This site on thioredoxin from Gammaproteobacteria poses two chemical problems at once. A binder must cover a patch of aromatic and aliphatic side chains on a helix and nearby strands, and it must also satisfy the charged, mostly acidic residues around that patch.

Target: MSQIESLQGKEVTVLFGTWCHDSEREVPRLFKLLDQSEVDLQNLTLFAVDRKKTDPDGFAARLELQYTPTIIVSEGGQEIARIIERPLEGLATDLQSQLSP

Starting antibody Fv: VH: EVQLQESGPSLVKPSQTLSLTCSVTGDTNKALSLSWIRKFPGNKLEYMGYISRKGSTTYHPSLKSRISITRDTSKNQHYLQLSSVTTEDTATYYCANWGLSYWGEGTLVTVSA VL: DIVLTQSPATLSVTPGDSVSLSCRASQSIFGVLHWYQQKSHESPRLLIKYADELESGIPSRFSGSGSGTDFTLSINSVETEDFGMYFCQQNLQKPSTFGGGTKLEIK

Here is the predicted structure of the unmutated complex.
């Protein structure tokens, strides 16, 4: 299917809930996309939140988490793309659209 | 249809640099990105690192100060260098493609005085 | 690092038996877990990707299941060619890590 080479060298943070069916569906899809594209991320952070979509240190709140999973792409510490809950047109398409200049 | 073959010395002395070559034949485009894995005595596998299709490298954190993975695309060869070896680096070394679906035959490297 | 714990360490069976091998992760890896077979004097061979996707060319007597932290490789009616080592691997977080292996041997 689609490849997303524009993720090469980027930072990815995934906010998810272990209680969340959408997270269980979307997280493996992200990894299959990365594998098919042979993308090597600068960093990958998987961050679990509780059923209220919070964490003790307020990390989710600072990232303005509304739904799980949320996939955040960053470069140099700055957010450059975000997929909330599920992609609209497909993970590769939605990310590529947000990452294109 | 891609074939991978490791080569290099089977015996290396402590403090020296271990140097291995992975030669790629057949459908060489399927192994532009390549991983190195080693198997210690006692059947413990360690993913050492890889070089991507674009040439960027990622290393196991415990090895990053002494490992180098490089390639020469004109020769269809990849190289592993591991400096300052100790007897704890004795292992069978493998190269494998990105998805770990094609593996070399492996080469045993013994580090001994 | 994500630790994968495989059990049992050794499983002694007679050909024709059905067996299950366990791999447990120290934290959720969702389903980003792969299974490999390694026979004596051979290189590892990929059997299953993403917990339950059988690799092309692998006999259908092999199957995988699990998600989260608890994963199983099942072999229905073990054949003599199946004896050897089995490893699980997580590829969710770097460094990618392997389990300690299960040796499948003839009783």
């Amino acid at each position: 299917m689609s490849q997303i080479e524009s993720l090469q060298g980027k930072e990815v943070t995934v906010l998810f809930g272990t209680w969340c069916h959408d997270s269980e569906r979307e997280v493996p899809r992200l990894f299959k996309l990365l594998d098919q594209s042979e993308v090597d991320l600068q960093n990958l952070t998987l961050f679990a939140v509780d059923r209220k979509k919070t964490d003790p240190d307020g990390f989710a709140a600072r990232l303005e988490l509304q739904y799980t999973p949320t996939i955040i792409v960053s470069e140099g510490g700055q957010e450059i793309a975000r997929i909330i809950e599920r992609p609209l047109e497909g993970l590769a398409t939605d990310l590529q659209s947000q990452l294109s200049p | 249809e891609v074939q991978l073959q490791e080569s290099g010395p089977s015996l290396v002395k402590p403090s020296q640099t271990l140097s291995l070559t992975c030669s790629v034949t057949g459908d060489t485009n399927k192994a532009l990105s390549l991983s190195w894995i080693r198997k210690f005595p006692g059947n413990k596998l360690e993913y050492m690192g890889y070089i991507s299709r674009k040439g960027s490298t990622t290393y196991h954190p415990s090895l990053k100060s002494r490992i180098s993975i490089t390639r020469d695309t004109s020769k269809n060869q990849h190289y592993l260098q591991l400096s300052s070896v100790t007897t704890e680096d004795t292992a069978t070394y493998y190269c494998a493609n990105w998805g770990l679906s094609y593996w070399g035959e492996g080469t045993l490297v013994t580090v001994s005085a | 690092d994500i630790v994968l714990t495989q059990s049992p360490a050794t499983l002694s069976v007679t050909p024709g038996d059905s067996v299950s091998l366990s791999c447990r992760a120290s934290q959720s890896i969702f389903g980003v877990l792969h299974w490999y077979q390694q026979k004596s004097h051979e290189s590892p061979r990929l059997l299953i990707k993403y917990a339950d996707e059988l690799e092309s060319g692998i006999p259908s007597r092999f199957s995988g299941s699990g998600s989260g932290t608890d994963f199983t490789l099942s072999i229905n009616s073990v054949e003599t060619e199946d004896f050897g080592m089995y490893f699980c691997q997580q590829n969710l977080q770097k460094p990618s890590t392997f389990g300690g292996g299960t040796k499948l041997e003839i009783k």

The effects on binding described here are model predictions drawn from computed structures, and experiments might disagree. H: and L: mark the binder's heavy and light chains, each numbered sequentially, and unprefixed residues are the target's. The template is the best design so far, initially the starting Fv.

L:p.Glu53Arg is expected to weaken binding sharply. L:Glu53, in CDR-L2, forms a salt bridge with Lys32, whereas the mutant has no reliable pose. Reversing the charge plausibly turns an attraction into a repulsion.

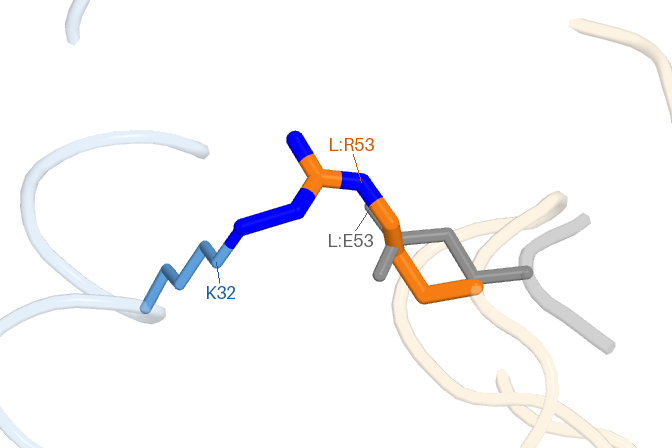
L:p.Glu53Arg beside Lys32, with the old side chain gray, the new one orange and target residues blue. Throughout, dashed lines are the polar contacts of just the one model drawn; some don't hold up in repeat predictions, and the text doesn't count them.

With L:p.Leu92His in CDR-L3, predicted binding decreases greatly relative to the template. The leucine rests against Phe31 and Leu46, and the histidine mutant cannot be placed with confidence. A polar imidazole probably suits these nonpolar neighbors poorly.

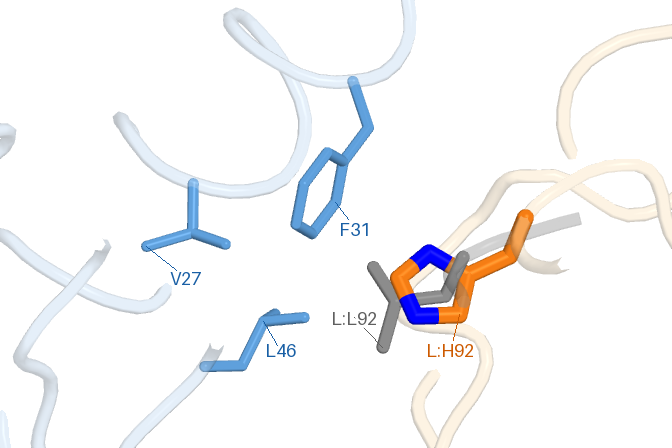
L:p.Leu92His with Val27, Phe31 and Leu46.

For H:p.Ser52Gly in CDR-H2, we'd expect stronger binding than the template's. The serine only grazes Gln8 and glycine makes no lasting contact, so contacts do not explain the gain, although glycine may give the loop useful room or flexibility. This mutant becomes the template.

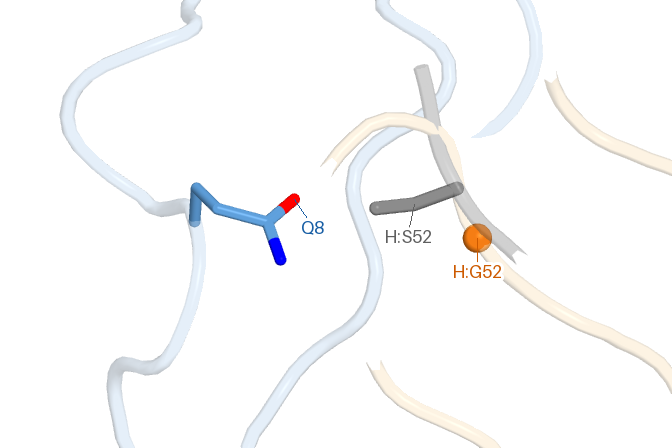
H:p.Ser52Gly near Gln8.

Together, H:p.Tyr50His, H:p.Lys54Gln, H:p.Trp98Asp and L:p.Val32Phe have a strongly unfavorable predicted effect. In the template, H:Tyr50 hydrogen-bonds to Asp40, H:Lys54 lies against Gln8, and L:Val32 touches Phe31. H:Trp98, in CDR-H3, hydrogen-bonds to Asp35 and covers Glu38, Val39 and Asp40. No trustworthy pose remains. An aspartate among those acids is a likely liability, but blame cannot be apportioned.

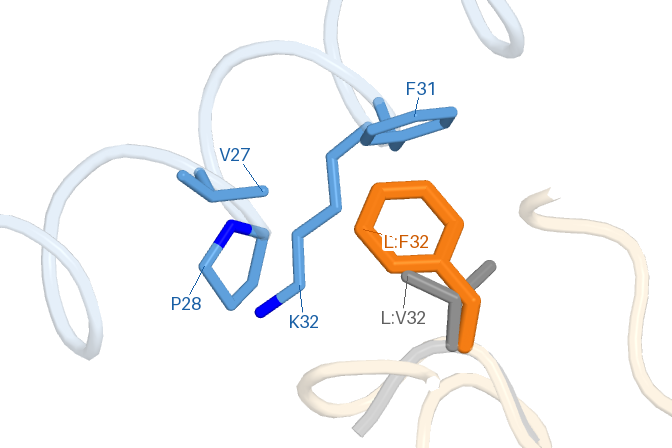
L:p.Val32Phe laid onto the template's pose, with Val27, Pro28, Phe31 and Lys32.

When the binder takes H:p.Ser33Thr, H:p.Tyr50Phe, H:p.Ser56Glu and L:p.Leu92Tyr, its predicted affinity falls. H:Thr33 keeps the hydrogen bond to Glu38, and L:Tyr92 keeps the contacts with Phe31 and Leu46. However, H:Phe50 lacks the hydroxyl that bonded to Asp40, and H:Glu56 bonds to Gln8 instead of Asp40. Losing these hydrogen bonds to the aspartate may account for the decline.

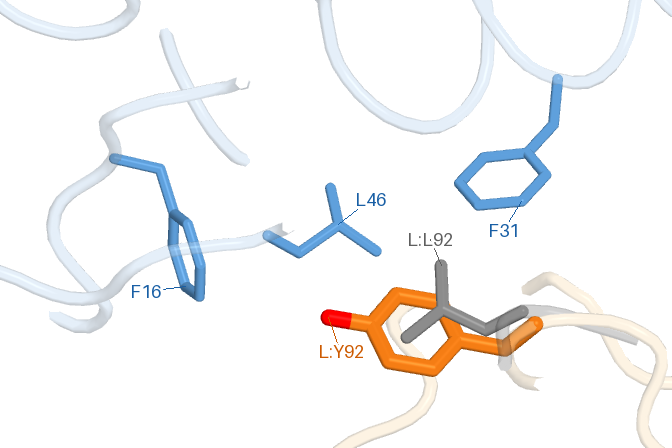
L:p.Leu92Tyr with Phe16, Phe31 and Leu46.

With L:p.Leu92Phe, the binder likely ranks above the template. Phenylalanine retains Phe31 and Leu46 and also reaches Phe16 and Val27. A larger, wholly nonpolar side chain appears to fill the patch better, without the polar groups of histidine or tyrosine. It is carried forward.

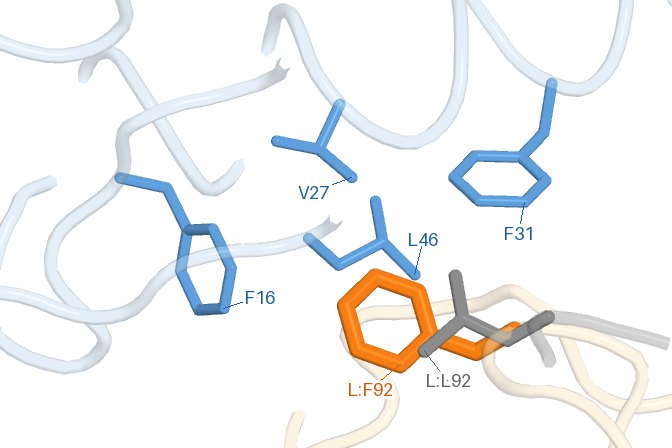
L:p.Leu92Phe with Phe16, Val27, Phe31 and Leu46.

H:p.Gly52Asn is expected to weaken binding. Asparagine touches Asp40 where glycine had no stable contact, but H:Ser56 loses its hydrogen bond to Asp40 and H:Lys54 leaves Gln8. A side chain here seems to disturb the rest of CDR-H2, consistent with glycine also outperforming serine.

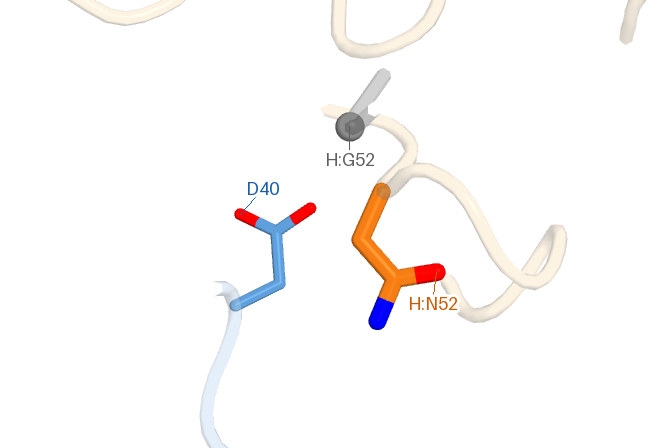
H:p.Gly52Asn beside Asp40.

Once H:p.Lys54Thr, H:p.Trp98Tyr, L:p.Phe30Leu and L:p.Ser96His are combined, predicted binding stays about level. H:Thr54 trades packing on Gln8 for hydrogen bonds to Asp40. H:Tyr98 lies against Asp35, without tryptophan's hydrogen bond to it or contact with Glu38. In CDR-L1, L:Leu30 keeps Phe16 and Val27 but gives up Ser23, Glu24 and Pro28. Neither residue at L:96 engages the target consistently. Gains and losses may cancel, and the template stays.

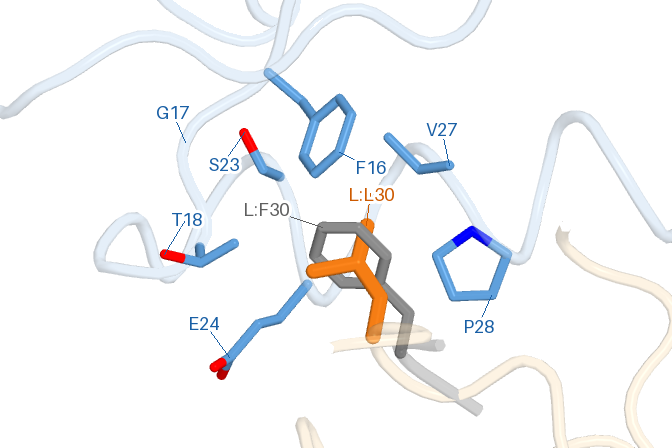
L:p.Phe30Leu with Phe16, Val27, Pro28 and neighboring target residues.

For L:p.Tyr50Glu in CDR-L2, we'd expect much weaker binding. The tyrosine packs against Phe31 and Lys32 and hydrogen-bonds to Asp35 and the backbone of Phe31. The mutant's pose is uncertain. Glutamate removes the ring and would bring negative charge close to Asp35, and both changes probably hurt.

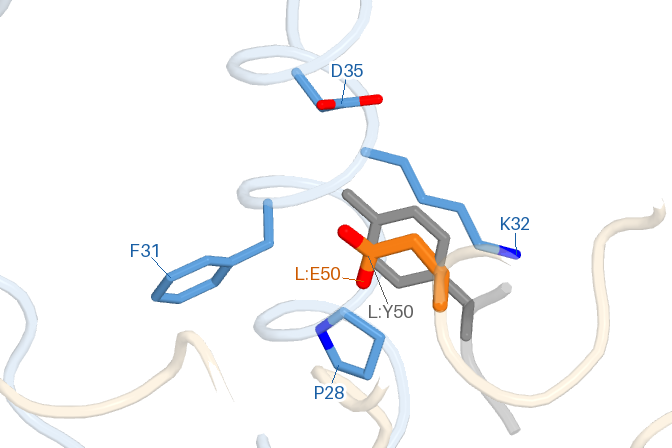
L:p.Tyr50Glu with Pro28, Phe31, Lys32 and Asp35.

The computed effect of L:p.Ser28Ala with L:p.Val32Phe is strongly unfavorable. These CDR-L1 positions ordinarily touch Thr18 and Phe31, respectively, and the mutant finds no dependable pose. Both mutants carrying L:Phe32 fare badly, which suggests crowding, though neither isolates it.

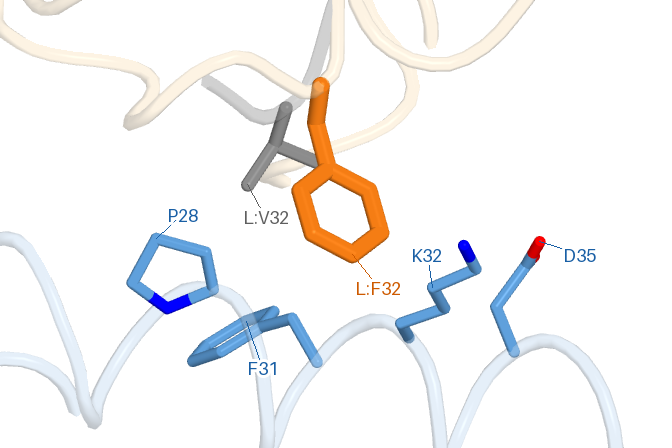
L:p.Val32Phe with Pro28, Phe31, Lys32 and Asp35.

Through H:p.Ser33Thr and L:p.Phe30Gly, modelled affinity falls steeply. H:Ser33, in CDR-H1, bonds to Glu38, while L:Phe30 spans Phe16, Ser23, Glu24, Val27 and Pro28. The mutant has no convincing placement. Since threonine preserved the Glu38 bond earlier, stripping away the nonpolar side chain at L:30 is the likelier cause.

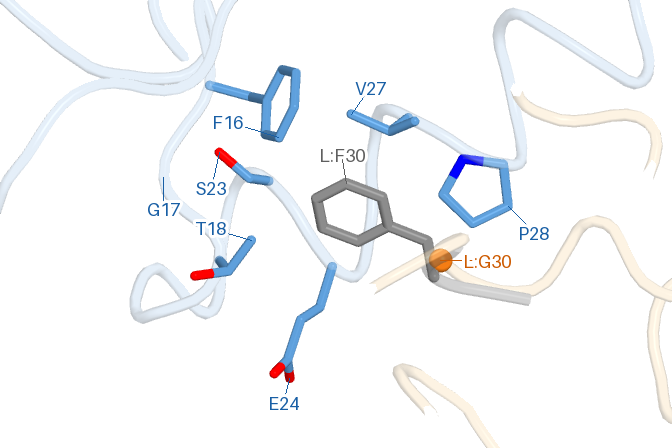
L:p.Phe30Gly laid onto the template's pose, with Phe16, Ser23, Glu24, Val27 and Pro28 among the residues drawn.

With H:p.Arg53Tyr, L:p.Val32Asn, L:p.Tyr50Gly and L:p.Phe92Tyr, the binder likely ranks far below the template. These substitutions remove the arginine that pairs with Glu5, delete the tyrosine that contacts Phe31, Lys32 and Asp35, and add polar groups at two positions facing Phe31. The pose becomes unreliable, and any of them could contribute.

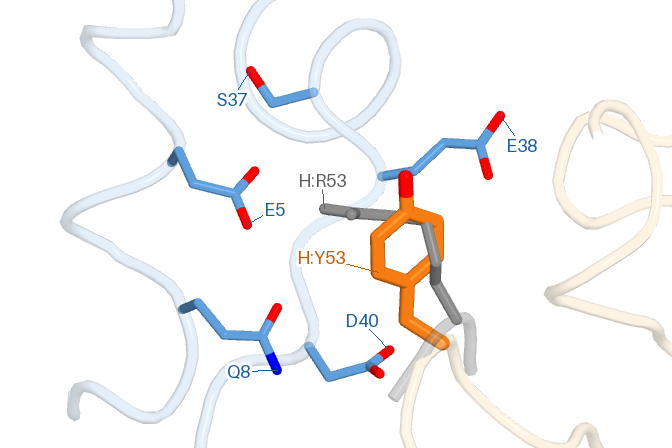
H:p.Arg53Tyr laid onto the template's pose, with Glu5, Gln8, Ser37, Glu38 and Asp40.

H:p.Gly99Arg with L:p.Gln93Tyr is expected to improve binding. Tyrosine packs against Leu46, which glutamine only skimmed. Arginine brushes Asp35 and Gln36, adding positive charge near an acid where glycine made no persistent contact. Elsewhere, the backbones of H:Lys54 and H:Gly55 gain hydrogen bonds to Asp40. The benefit cannot be assigned to either substitution, and both enter the template.

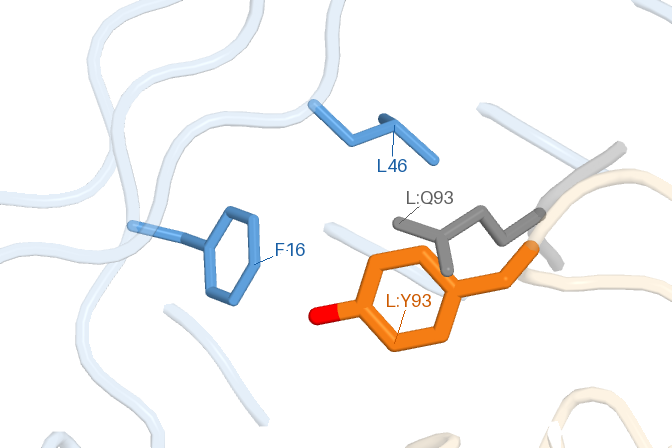
L:p.Gln93Tyr with Phe16 and Leu46.

Once H:p.Trp98Tyr, L:p.Phe30Leu, L:p.Gly31Ser and L:p.Asp52Ser are introduced, predicted binding increases. H:Tyr98 contacts Asp35 as well as Glu38. L:Leu30 holds Phe16 and Val27 and picks up Pro28, relinquishing Thr18, Ser23 and Glu24. L:31 still just grazes Pro28, and L:52 still has no stable contact, although losing its charge may help near an acidic target. L:Tyr50 gains a hydrogen bond to the backbone of Lys32. The first two substitutions also appeared in the level mutant, so their effect may depend on context. All four are kept.

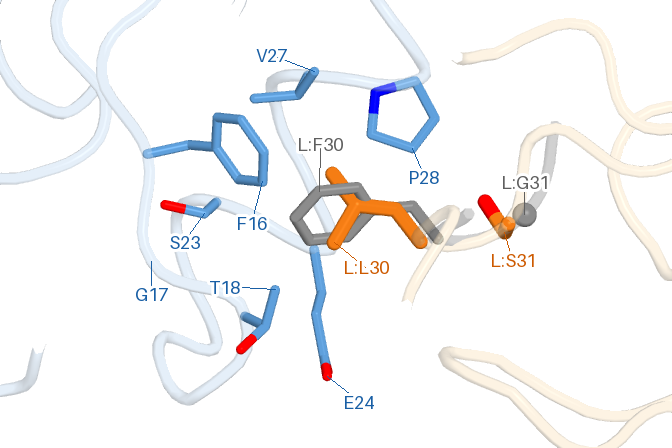
L:p.Phe30Leu and L:p.Gly31Ser with Phe16, Val27, Pro28 and neighboring target residues.

For H:p.Lys54Arg, H:p.Ser56Thr, L:p.Val32Ile and L:p.Tyr93Gln together, we'd expect weaker binding. H:Arg54 shifts from Gln8 to Gly9 while holding Asp40, and L:Ile32 adds Pro28 to its Phe31 contact. However, H:Thr56 loses serine's hydrogen bonds to Asp40, and L:Gln93 hardly reaches Leu46. L:Tyr50 also loses its bond to the Lys32 backbone, and L:Phe92 leaves Val27. These losses plausibly outweigh the additions.

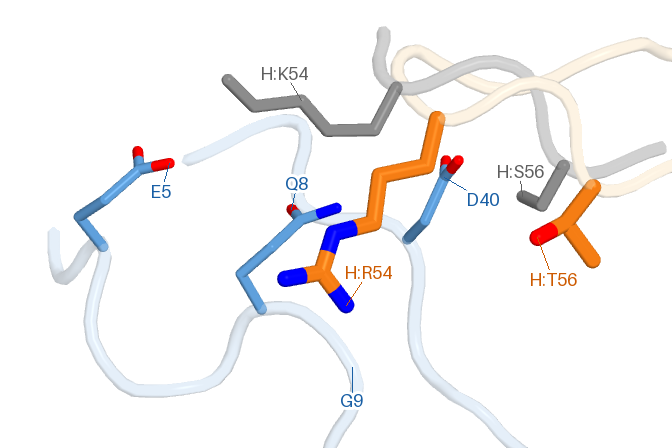
H:p.Lys54Arg and H:p.Ser56Thr with Glu5, Gln8, Gly9 and Asp40.

The predicted effect of L:p.Leu30Asn with L:p.Tyr50Val is severely unfavorable. Asparagine puts an amide where leucine covered Phe16, Val27 and Pro28, and valine lacks the ring and hydroxyl with which tyrosine engaged Phe31, Lys32 and Asp35. No credible pose emerges, and either change could be responsible.

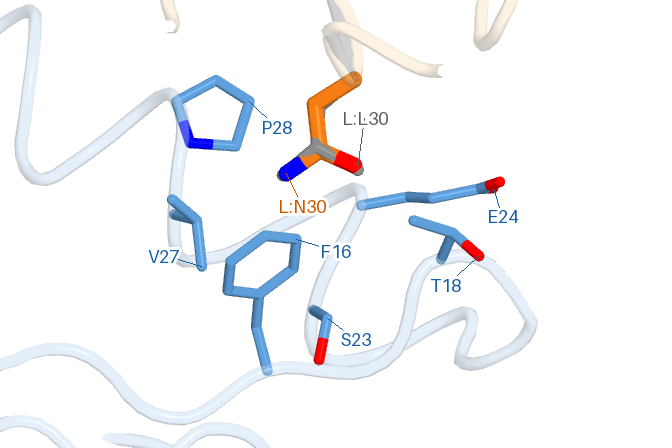
L:p.Leu30Asn laid onto the template's pose, with Phe16, Val27, Pro28 and nearby target residues.

The best design is therefore the standing template, which differs from the start by H:p.Ser52Gly, H:p.Trp98Tyr, H:p.Gly99Arg, L:p.Phe30Leu, L:p.Gly31Ser, L:p.Asp52Ser, L:p.Leu92Phe and L:p.Gln93Tyr. It is predicted to bind far better than the starting Fv, with a confidently modelled interface.

Final design: VH: EVQLQESGPSLVKPSQTLSLTCSVTGDTNKALSLSWIRKFPGNKLEYMGYIGRKGSTTYHPSLKSRISITRDTSKNQHYLQLSSVTTEDTATYYCANYRLSYWGEGTLVTVSA VL: DIVLTQSPATLSVTPGDSVSLSCRASQSILSVLHWYQQKSHESPRLLIKYASELESGIPSRFSGSGSGTDFTLSINSVETEDFGMYFCQQNFYKPSTFGGGTKLEIK

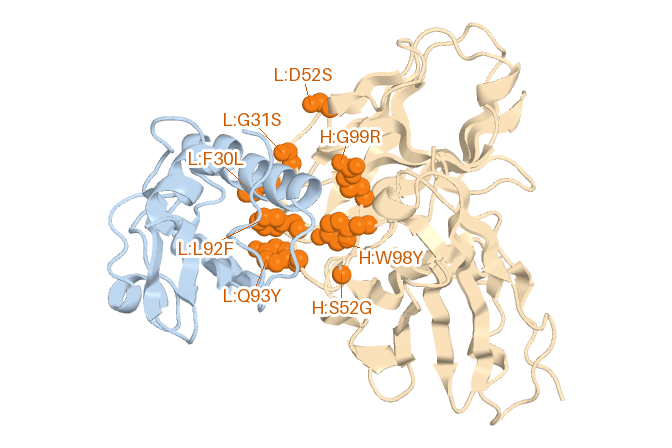
The final complex, with the target pale blue, the binder pale orange and side chains that differ from the start shown as orange spheres.

On the hydrophobic patch of Phe16, Val27, Pro28, Phe31 and Leu46, the predictions favor phenylalanine at L:92, leucine or phenylalanine at L:30, and a compact valine at L:32. Tyrosine at L:93 covers Leu46, although its contribution is not isolated. Along the helix, they favor L:Tyr50, which combines packing with hydrogen bonding, and an acid at L:53 to meet Lys32.

On the acidic side, they favor hydrogen-bond donors and positive charge: H:Ser33 for Glu38, H:Arg53 for Glu5, and H:Ser56 and the CDR-H2 backbone for Asp40, with glycine at H:52. An aromatic H:98 and H:Arg99 accompany these near Asp35. The changes to avoid, on these predictions, are polar side chains on the hydrophobic patch, loss of the L:50 ring, positive charge facing Lys32, and probably also a bulky L:32 or new acids beside Asp35 and Asp40.